# A nanobody against the antitoxin HicB

A tryptophan on a helix of the antitoxin HicB was the most distinctive residue of this site, flanked by aliphatic side chains, with an acidic stretch and strands nearby.

Target sequence: MKTSQMPRTLHARAYRDTGKWWTIEIPELTSTGPNGSTIIAIGGAVALKDVDQAARDLAAVWLDVDNDEITVEVTVELPEAAATMWAEANENEEHSREAAAAAARLRREAVQTLKKSGLTQADVARALGLSAQRISQLSH

Starting nanobody: EVQLVESGGGLVQPGRSLTLSCAASGFSSDIMYSGWYRQAPGKQRELVAAISRRSTYYADSVKGRFTISRDNAKNSIYLQMNSLRPEDTALYYCAAMERADGREYWGQGTQVTVSS

Folding the sequences together gives this model.
Amino acid sequence: MKTSQMPRTLHARAYRDTGKWWTIEIPELTSTGPNGSTIIAIGGAVALKDVDQAARDLAAVWLDVDNDEITVEVTVELPEAAATMWAEANENEEHSREAAAAAARLRREAVQTLKKSGLTQADVARALGLSAQRISQLSH
Amino acid sequence: EVQLVESGGGLVQPGRSLTLSCAASGFSSDIMYSGWYRQAPGKQRELVAAISRRSTYYADSVKGRFTISRDNAKNSIYLQMNSLRPEDTALYYCAAMERADGREYWGQGTQVTVSS
């Protein structure tokens, strides 16, 4: 039976601190501690493969709901240096794909331009140093 | 006035069991969750186990060895600690969050020491 309530999605951070395990914080879940301080929900997991279940269990008990009534999206935080390197690698890969696509478009445009100026397919192949078959492929 | 009073701590040998109890009084509304934290010297506070009406939480380090339970008639929560290890040595705190004010209350703690 489908319920009409919207799923509640919370956001957790998982990171290694001073211990040999992963600390899980759910900043959206707060309480007021002694002396009026703000406490956030903090849990842990021994292995990274366990952080998703641990975050869900923590949120469920904090909110007094069943585990299937809540979703927790866990962001794993890497050391800043490694995170920067990984992001730069992904950006470079995306740029490489964009550059390859641009080169393909420019090659097709060049062939079209030469044909419109009156060169035969054989002339274009000679001028660009490609086979006639390759020029036919670029003409489509 | 809200009070949480822990009992049941002590010195035990590895592999033995203890039951911690926490008597709660003075709440003006339902308790959203209650549970046990622990803190060992030089370490961060850790949520060990928590229980609400619908859910439970256990730290991975205690799963399968510790069981949290609640007796609503006595306004008490319990931590059954089996197969105790030296790394379980800590000051154990009872805590509960009151639903109406979202405030978390803490007891004074009870010491558990696991040593040969």

All structures and effects on binding were a model's predictions, not measurements. Each trial made one replacement in the reference, the best nanobody up to that point.

## Trial 1: Ser55Gly

Ser55, in the nanobody's CDR2, lay against target Ala60 and Val61 and hydrogen-bonded to the Val65 backbone. With glycine there, predicted binding dropped, and serine stayed. The variant could not be placed reliably; losing the hydroxyl and loosening the loop may both have contributed.

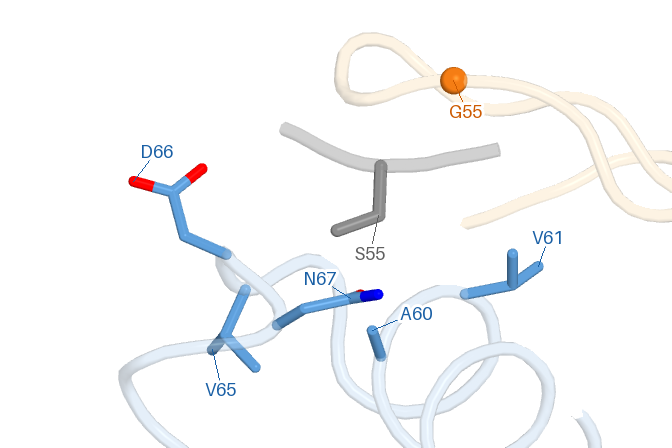
Ser55Gly, with the old residue gray, the new one orange and target residues, including Ala60, Val61 and Val65, blue. The close-ups each come from a single predicted structure, whose polar contacts are dashed; only those that persist from model to model count as bonds in the text.

## Trial 2: Arg54Lys

Arg54 of CDR2 rested along target Asp64, Val65 and Asp66, forming salt bridges with Asp66 and Glu69. Computed binding for lysine came out level with the reference, which was kept. Lysine preserved a backbone hydrogen bond to Asp64 and most of the packing but neither salt bridge, suggesting that those bridges added little.

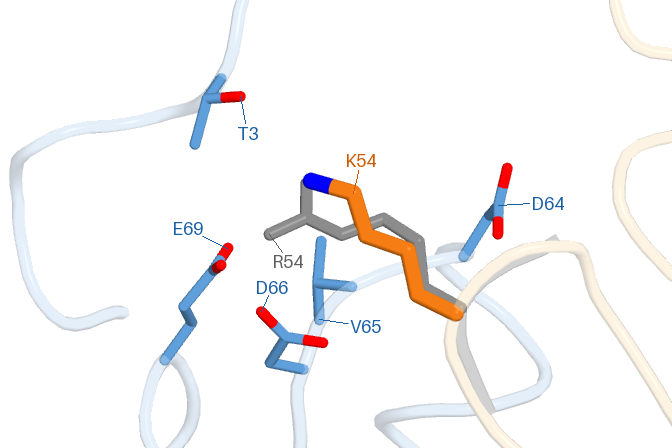
Arg54Lys beside target Asp64, Val65, Asp66 and Glu69.

## Trial 3: Ser52Gly

Ser52 of CDR2 touched target Val61 and hydrogen-bonded to Asp64. For glycine, the predicted verdict was unfavorable, and it was discarded. No dependable complex emerged, but the carboxylate presumably missed its hydroxyl partner.

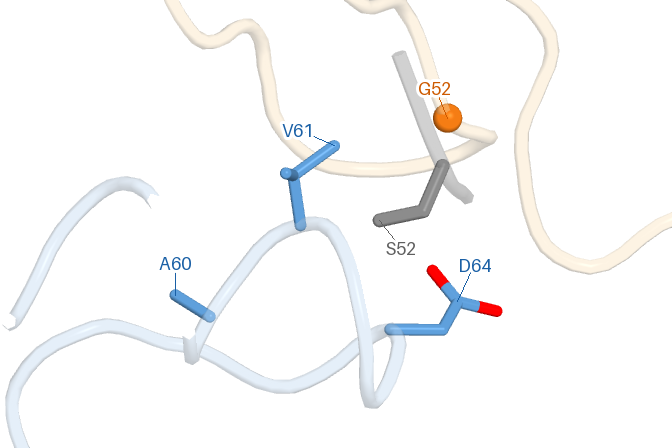
Ser52Gly with target Ala60, Val61 and Asp64.

## Trial 4: Tyr33Asn

Tyr33 of CDR1 leaned on target Val61 and Trp62. The asparagine variant seemed, in the model, to bind far more strongly and became the reference. Asn33 hydrogen-bonded to the Trp62 backbone, so a short amide may have suited this stretch of helix better than a bulky ring. The gain came despite three lost contacts: nanobody Arg53 with target Asp64, Met97 with target Ser31, and Gly102 with target Thr32.

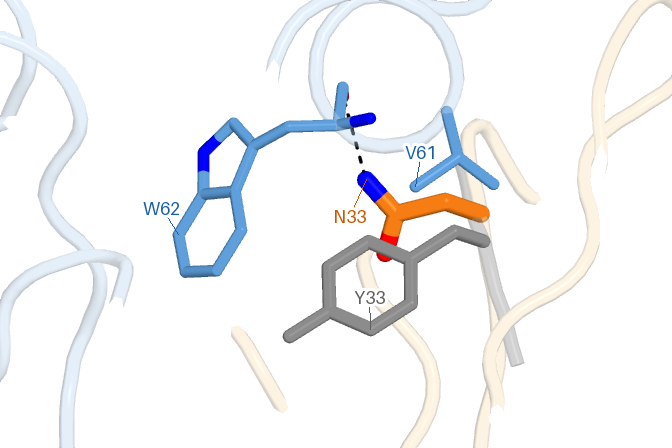
Tyr33Asn beside target Val61 and Trp62.

## Trial 5: Met97His

Met97 of CDR3 sat against target Trp62. Per the model, histidine probably impaired recognition severely, and methionine remained. No trustworthy arrangement was found, though a rigid, polar ring plausibly made a poor substitute for a hydrophobic chain beside the indole.

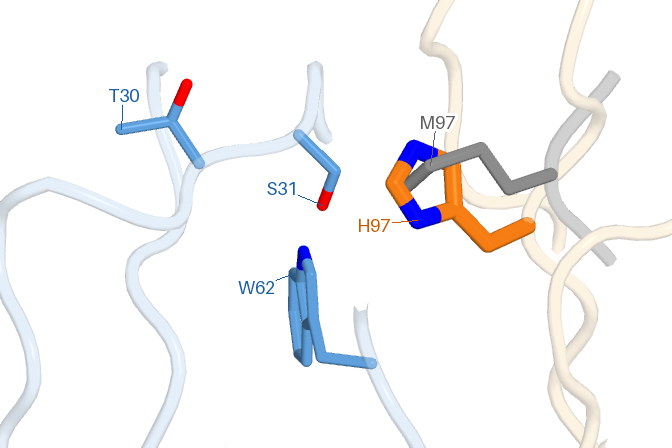
Met97His with target Thr30, Ser31 and Trp62.

## Trial 6: Asn33Met

The nanobody's Asn33 was hydrogen-bonded to the backbone of target Trp62. When methionine was tried, modelled binding fell, so asparagine stayed. Methionine contacted Val61 and Trp62 as tyrosine had, without the hydrogen bond. Elsewhere, nanobody Lys63 gained a salt bridge to target Asp57 and Gly102 regained its bond to target Thr32, apparently too little to compensate.

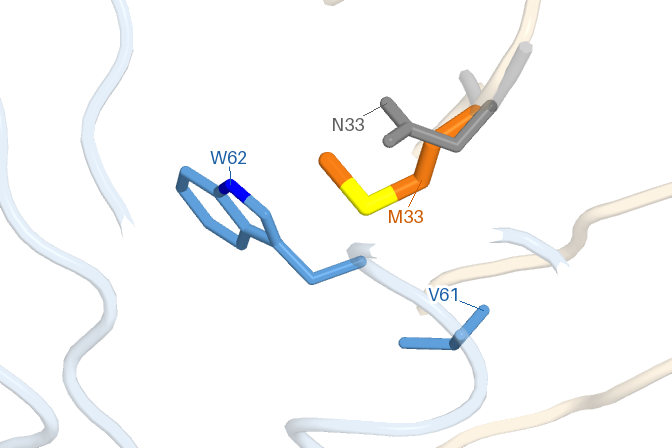
Asn33Met beside target Val61 and Trp62.

## Trial 7: Gly102Gln

Gly102 of CDR3 had no persistent target contact in the reference. Predicted binding for the glutamine variant showed a gain, and it was carried forward. Gln102 only grazed target Ser31 and Thr32, which hardly explained the result. Replacing glycine may have steadied the loop.

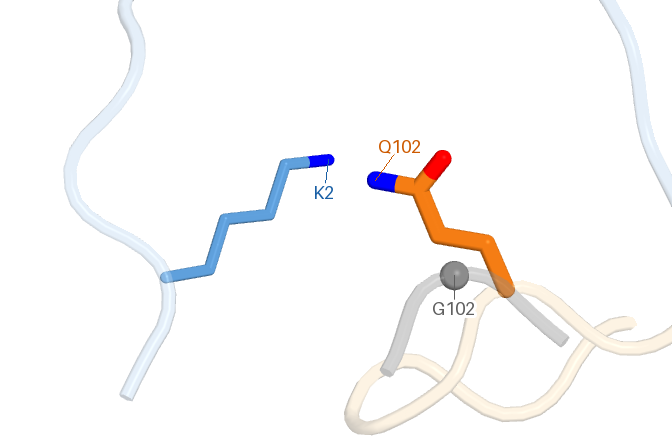
Gly102Gln with target Lys2.

## Trial 8: Asn33Tyr

This replacement restored the nanobody's original tyrosine in place of the asparagine bonded to target Trp62. The computed verdict was strongly unfavorable, and Asn33 was retained. Tyrosine again lay on Val61 and Trp62 without a hydrogen bond, suggesting that the preference for a small polar residue survived the change in CDR3.

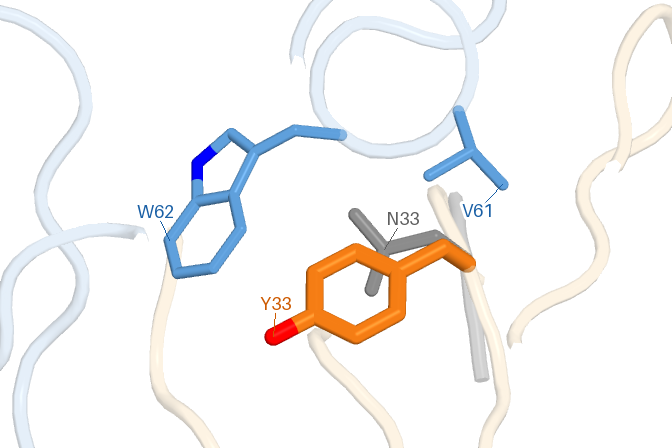
Asn33Tyr beside target Val61 and Trp62.

## Trial 9: Met32Gln

Met32 of CDR1 made a hydrophobic contact with target Leu63. The glutamine variant was predicted to bind more strongly and became the reference. Gln32 exchanged that contact for a hydrogen bond to the backbone of target Trp62, joining nanobody Asn33. An amide of similar reach probably satisfied the main chain in a way the thioether could not.

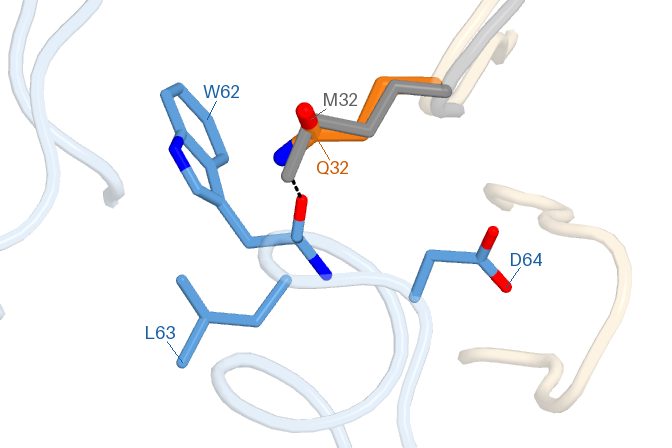
Met32Gln with target Trp62, Leu63 and Asp64.

## Trial 10: Met97Ile

The nanobody's Met97 now touched both Ser31 and Trp62 of the target. Per the model, isoleucine probably left recognition intact, and the reference was unchanged. It made the same contacts. Taken with histidine, this suggested that hydrophobic character mattered more than the chain's exact shape.

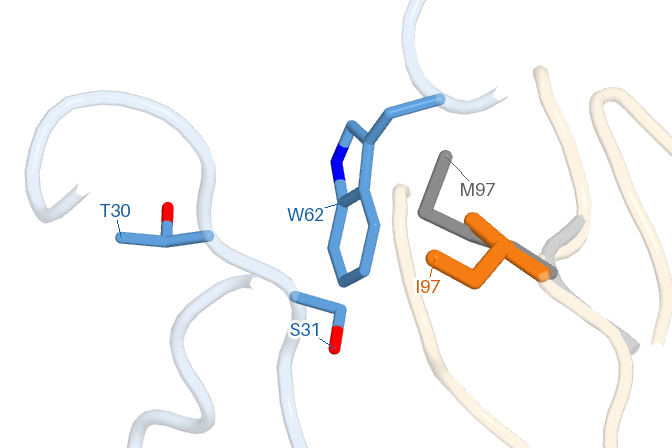
Met97Ile with target Thr30, Ser31 and Trp62.

## Trial 11: Asp101Thr

Asp101 of CDR3 made no lasting contact with the target. With threonine, predicted binding held steady, and aspartate was kept. Threonine found no partner either, so the charge here seemed to matter little.

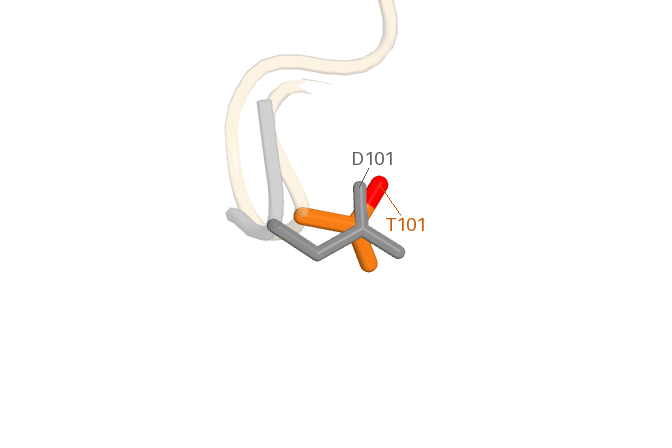
Asp101Thr, with no target residue near enough to be drawn.

## Trial 12: Tyr57Lys

Tyr57 of CDR2 lay across target Asp57, Leu58 and Val61 and hydrogen-bonded to the backbone of target Gly44. Computed binding for lysine showed a large loss, and tyrosine stayed. The model gave no reliable placement. Although lysine might have paired with the aspartate, it presumably could not replace a broad ring linking helix and strand.

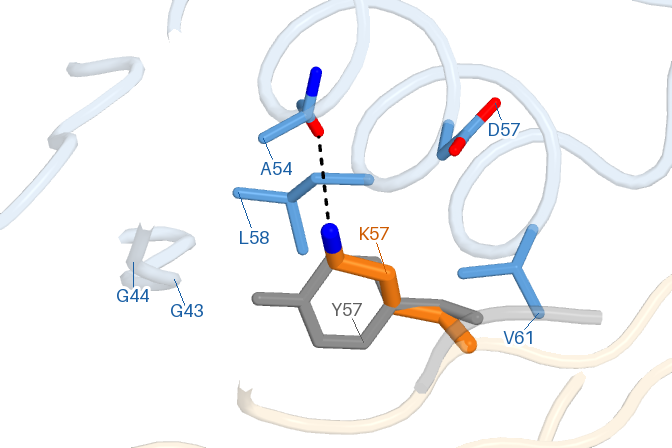
Tyr57Lys among target Gly44, Asp57, Leu58 and Val61.

## Trial 13: Ala50Trp

Ala50 of CDR2 met target Val61. For tryptophan, the modelled verdict was very unfavorable, and alanine remained. The complex was too uncertain to inspect, but an indole likely overfilled a space suited to a methyl group.

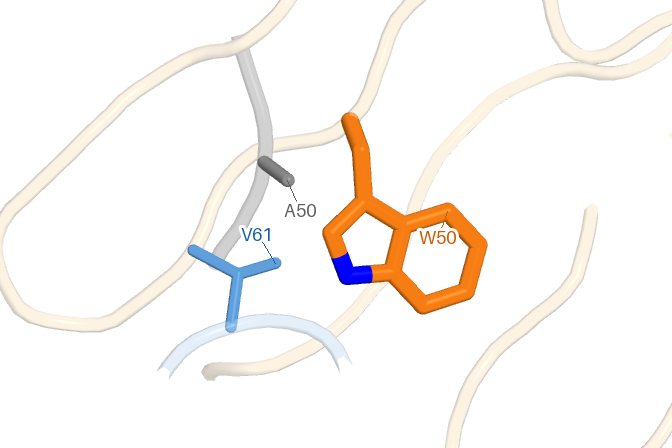
Ala50Trp beside target Val61.

## Trial 14: Gln32Ile

The nanobody's Gln32 was hydrogen-bonded to the main chain of target Trp62. The isoleucine variant seemed, by prediction, to bind less strongly and was set aside. It merely brushed target Trp62, Leu63 and Asp64. Like methionine, it lacked an amide, which again pointed to the hydrogen bond as glutamine's advantage.

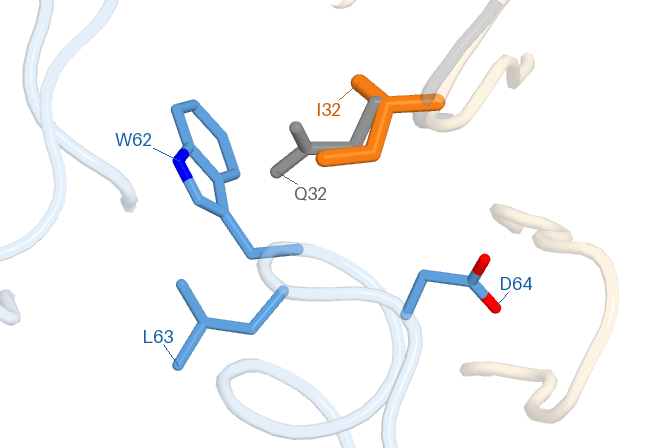
Gln32Ile with target Trp62, Leu63 and Asp64.

## Trial 15: Gln102Asn

In this reference, Gln102 of CDR3 shared a backbone-to-backbone hydrogen bond with target Thr32. According to the model, asparagine probably preserved recognition, and glutamine was kept. Asn102 retained that bond and added another to the backbone of target Thr30, apparently with little net benefit.

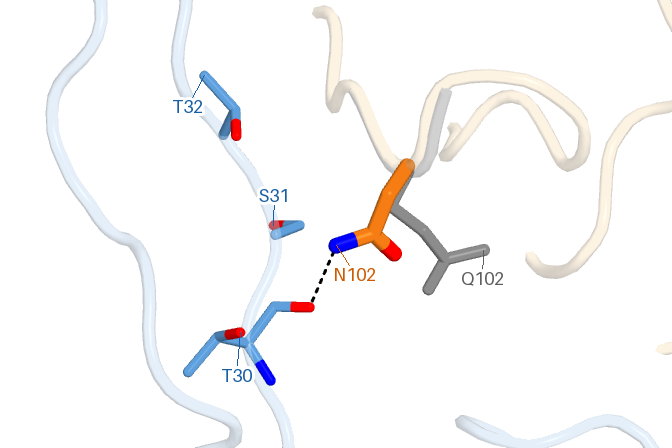
Gln102Asn alongside target Thr30, Ser31 and Thr32.

## Trial 16: Ser52Arg

The nanobody's Ser52 still sat against target Val61 and Asp64, hydrogen-bonding to the latter. With arginine, predicted binding fell sharply, so serine remained. No credible geometry emerged. Arginine was probably too large despite its complementary charge; together with glycine, it argued for a small hydrogen-bond donor here.

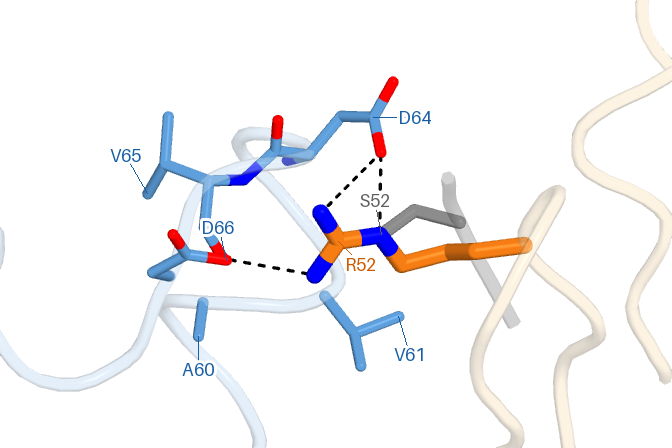
Ser52Arg near target Val61, Asp64 and Asp66.

## Trial 17: Gln102Tyr

The nanobody's Gln102 engaged target Thr32 through the main chain. Modelled binding for tyrosine was on a par with the reference, which stood. Tyr102 kept that bond and reached target Trp62, while nanobody Gln32 gained a bond to the target's Leu63 backbone and nanobody Glu104 settled against target Ser31. With glutamine, asparagine and tyrosine ranking alike, simply not being glycine may have been what counted.

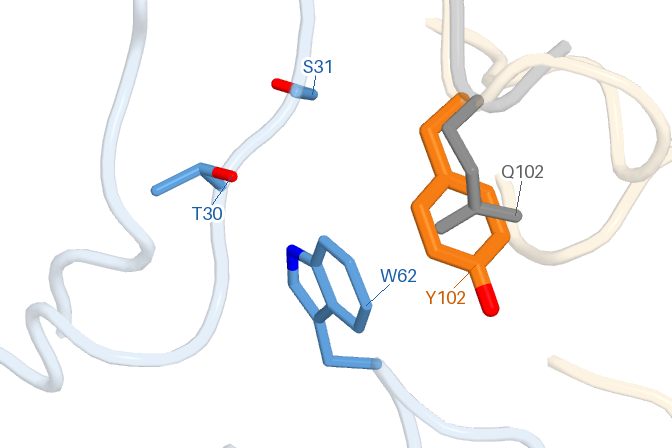
Gln102Tyr with target Thr30, Ser31 and Trp62.

## The design with Met32Gln, Tyr33Asn and Gly102Gln

The best design carried these three replacements. Its interface was modelled with confidence, and its predicted binding was far better than that of the start.

Final nanobody: EVQLVESGGGLVQPGRSLTLSCAASGFSSDIQNSGWYRQAPGKQRELVAAISRRSTYYADSVKGRFTISRDNAKNSIYLQMNSLRPEDTALYYCAAMERADQREYWGQGTQVTVSS

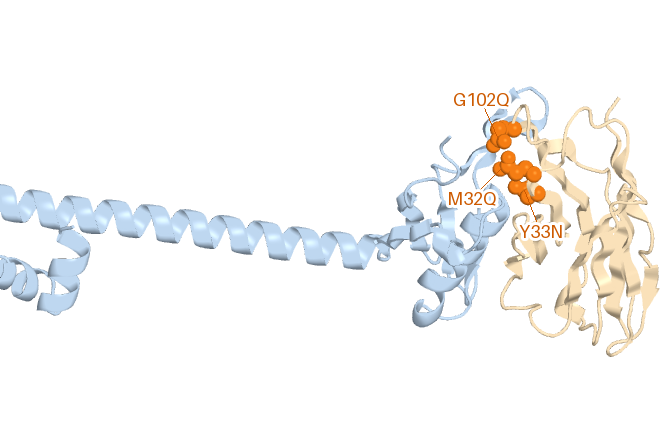
The final complex, with HicB pale blue, the nanobody pale orange and side chains differing from the start as orange spheres.

## What HicB wanted from a binder

The predictions favored amides at nanobody positions 32 and 33, where glutamine and asparagine both bonded to the backbone of target Trp62. Around target Val61, they favored a CDR2 with small Ala50, hydroxyl-bearing Ser52 and Ser55, and aromatic Tyr57. Either arginine or lysine served at position 54, facing the acidic stretch. In CDR3, methionine or isoleucine suited position 97, position 102 accepted several alternatives to glycine, and position 101 did not need its charge.

The choices to avoid, by these predictions, were hydrophobic or aromatic substitutes for the CDR1 amides, bulky residues at 50 or 52, glycine at 52, 55 or 102, lysine at 57 and histidine at 97.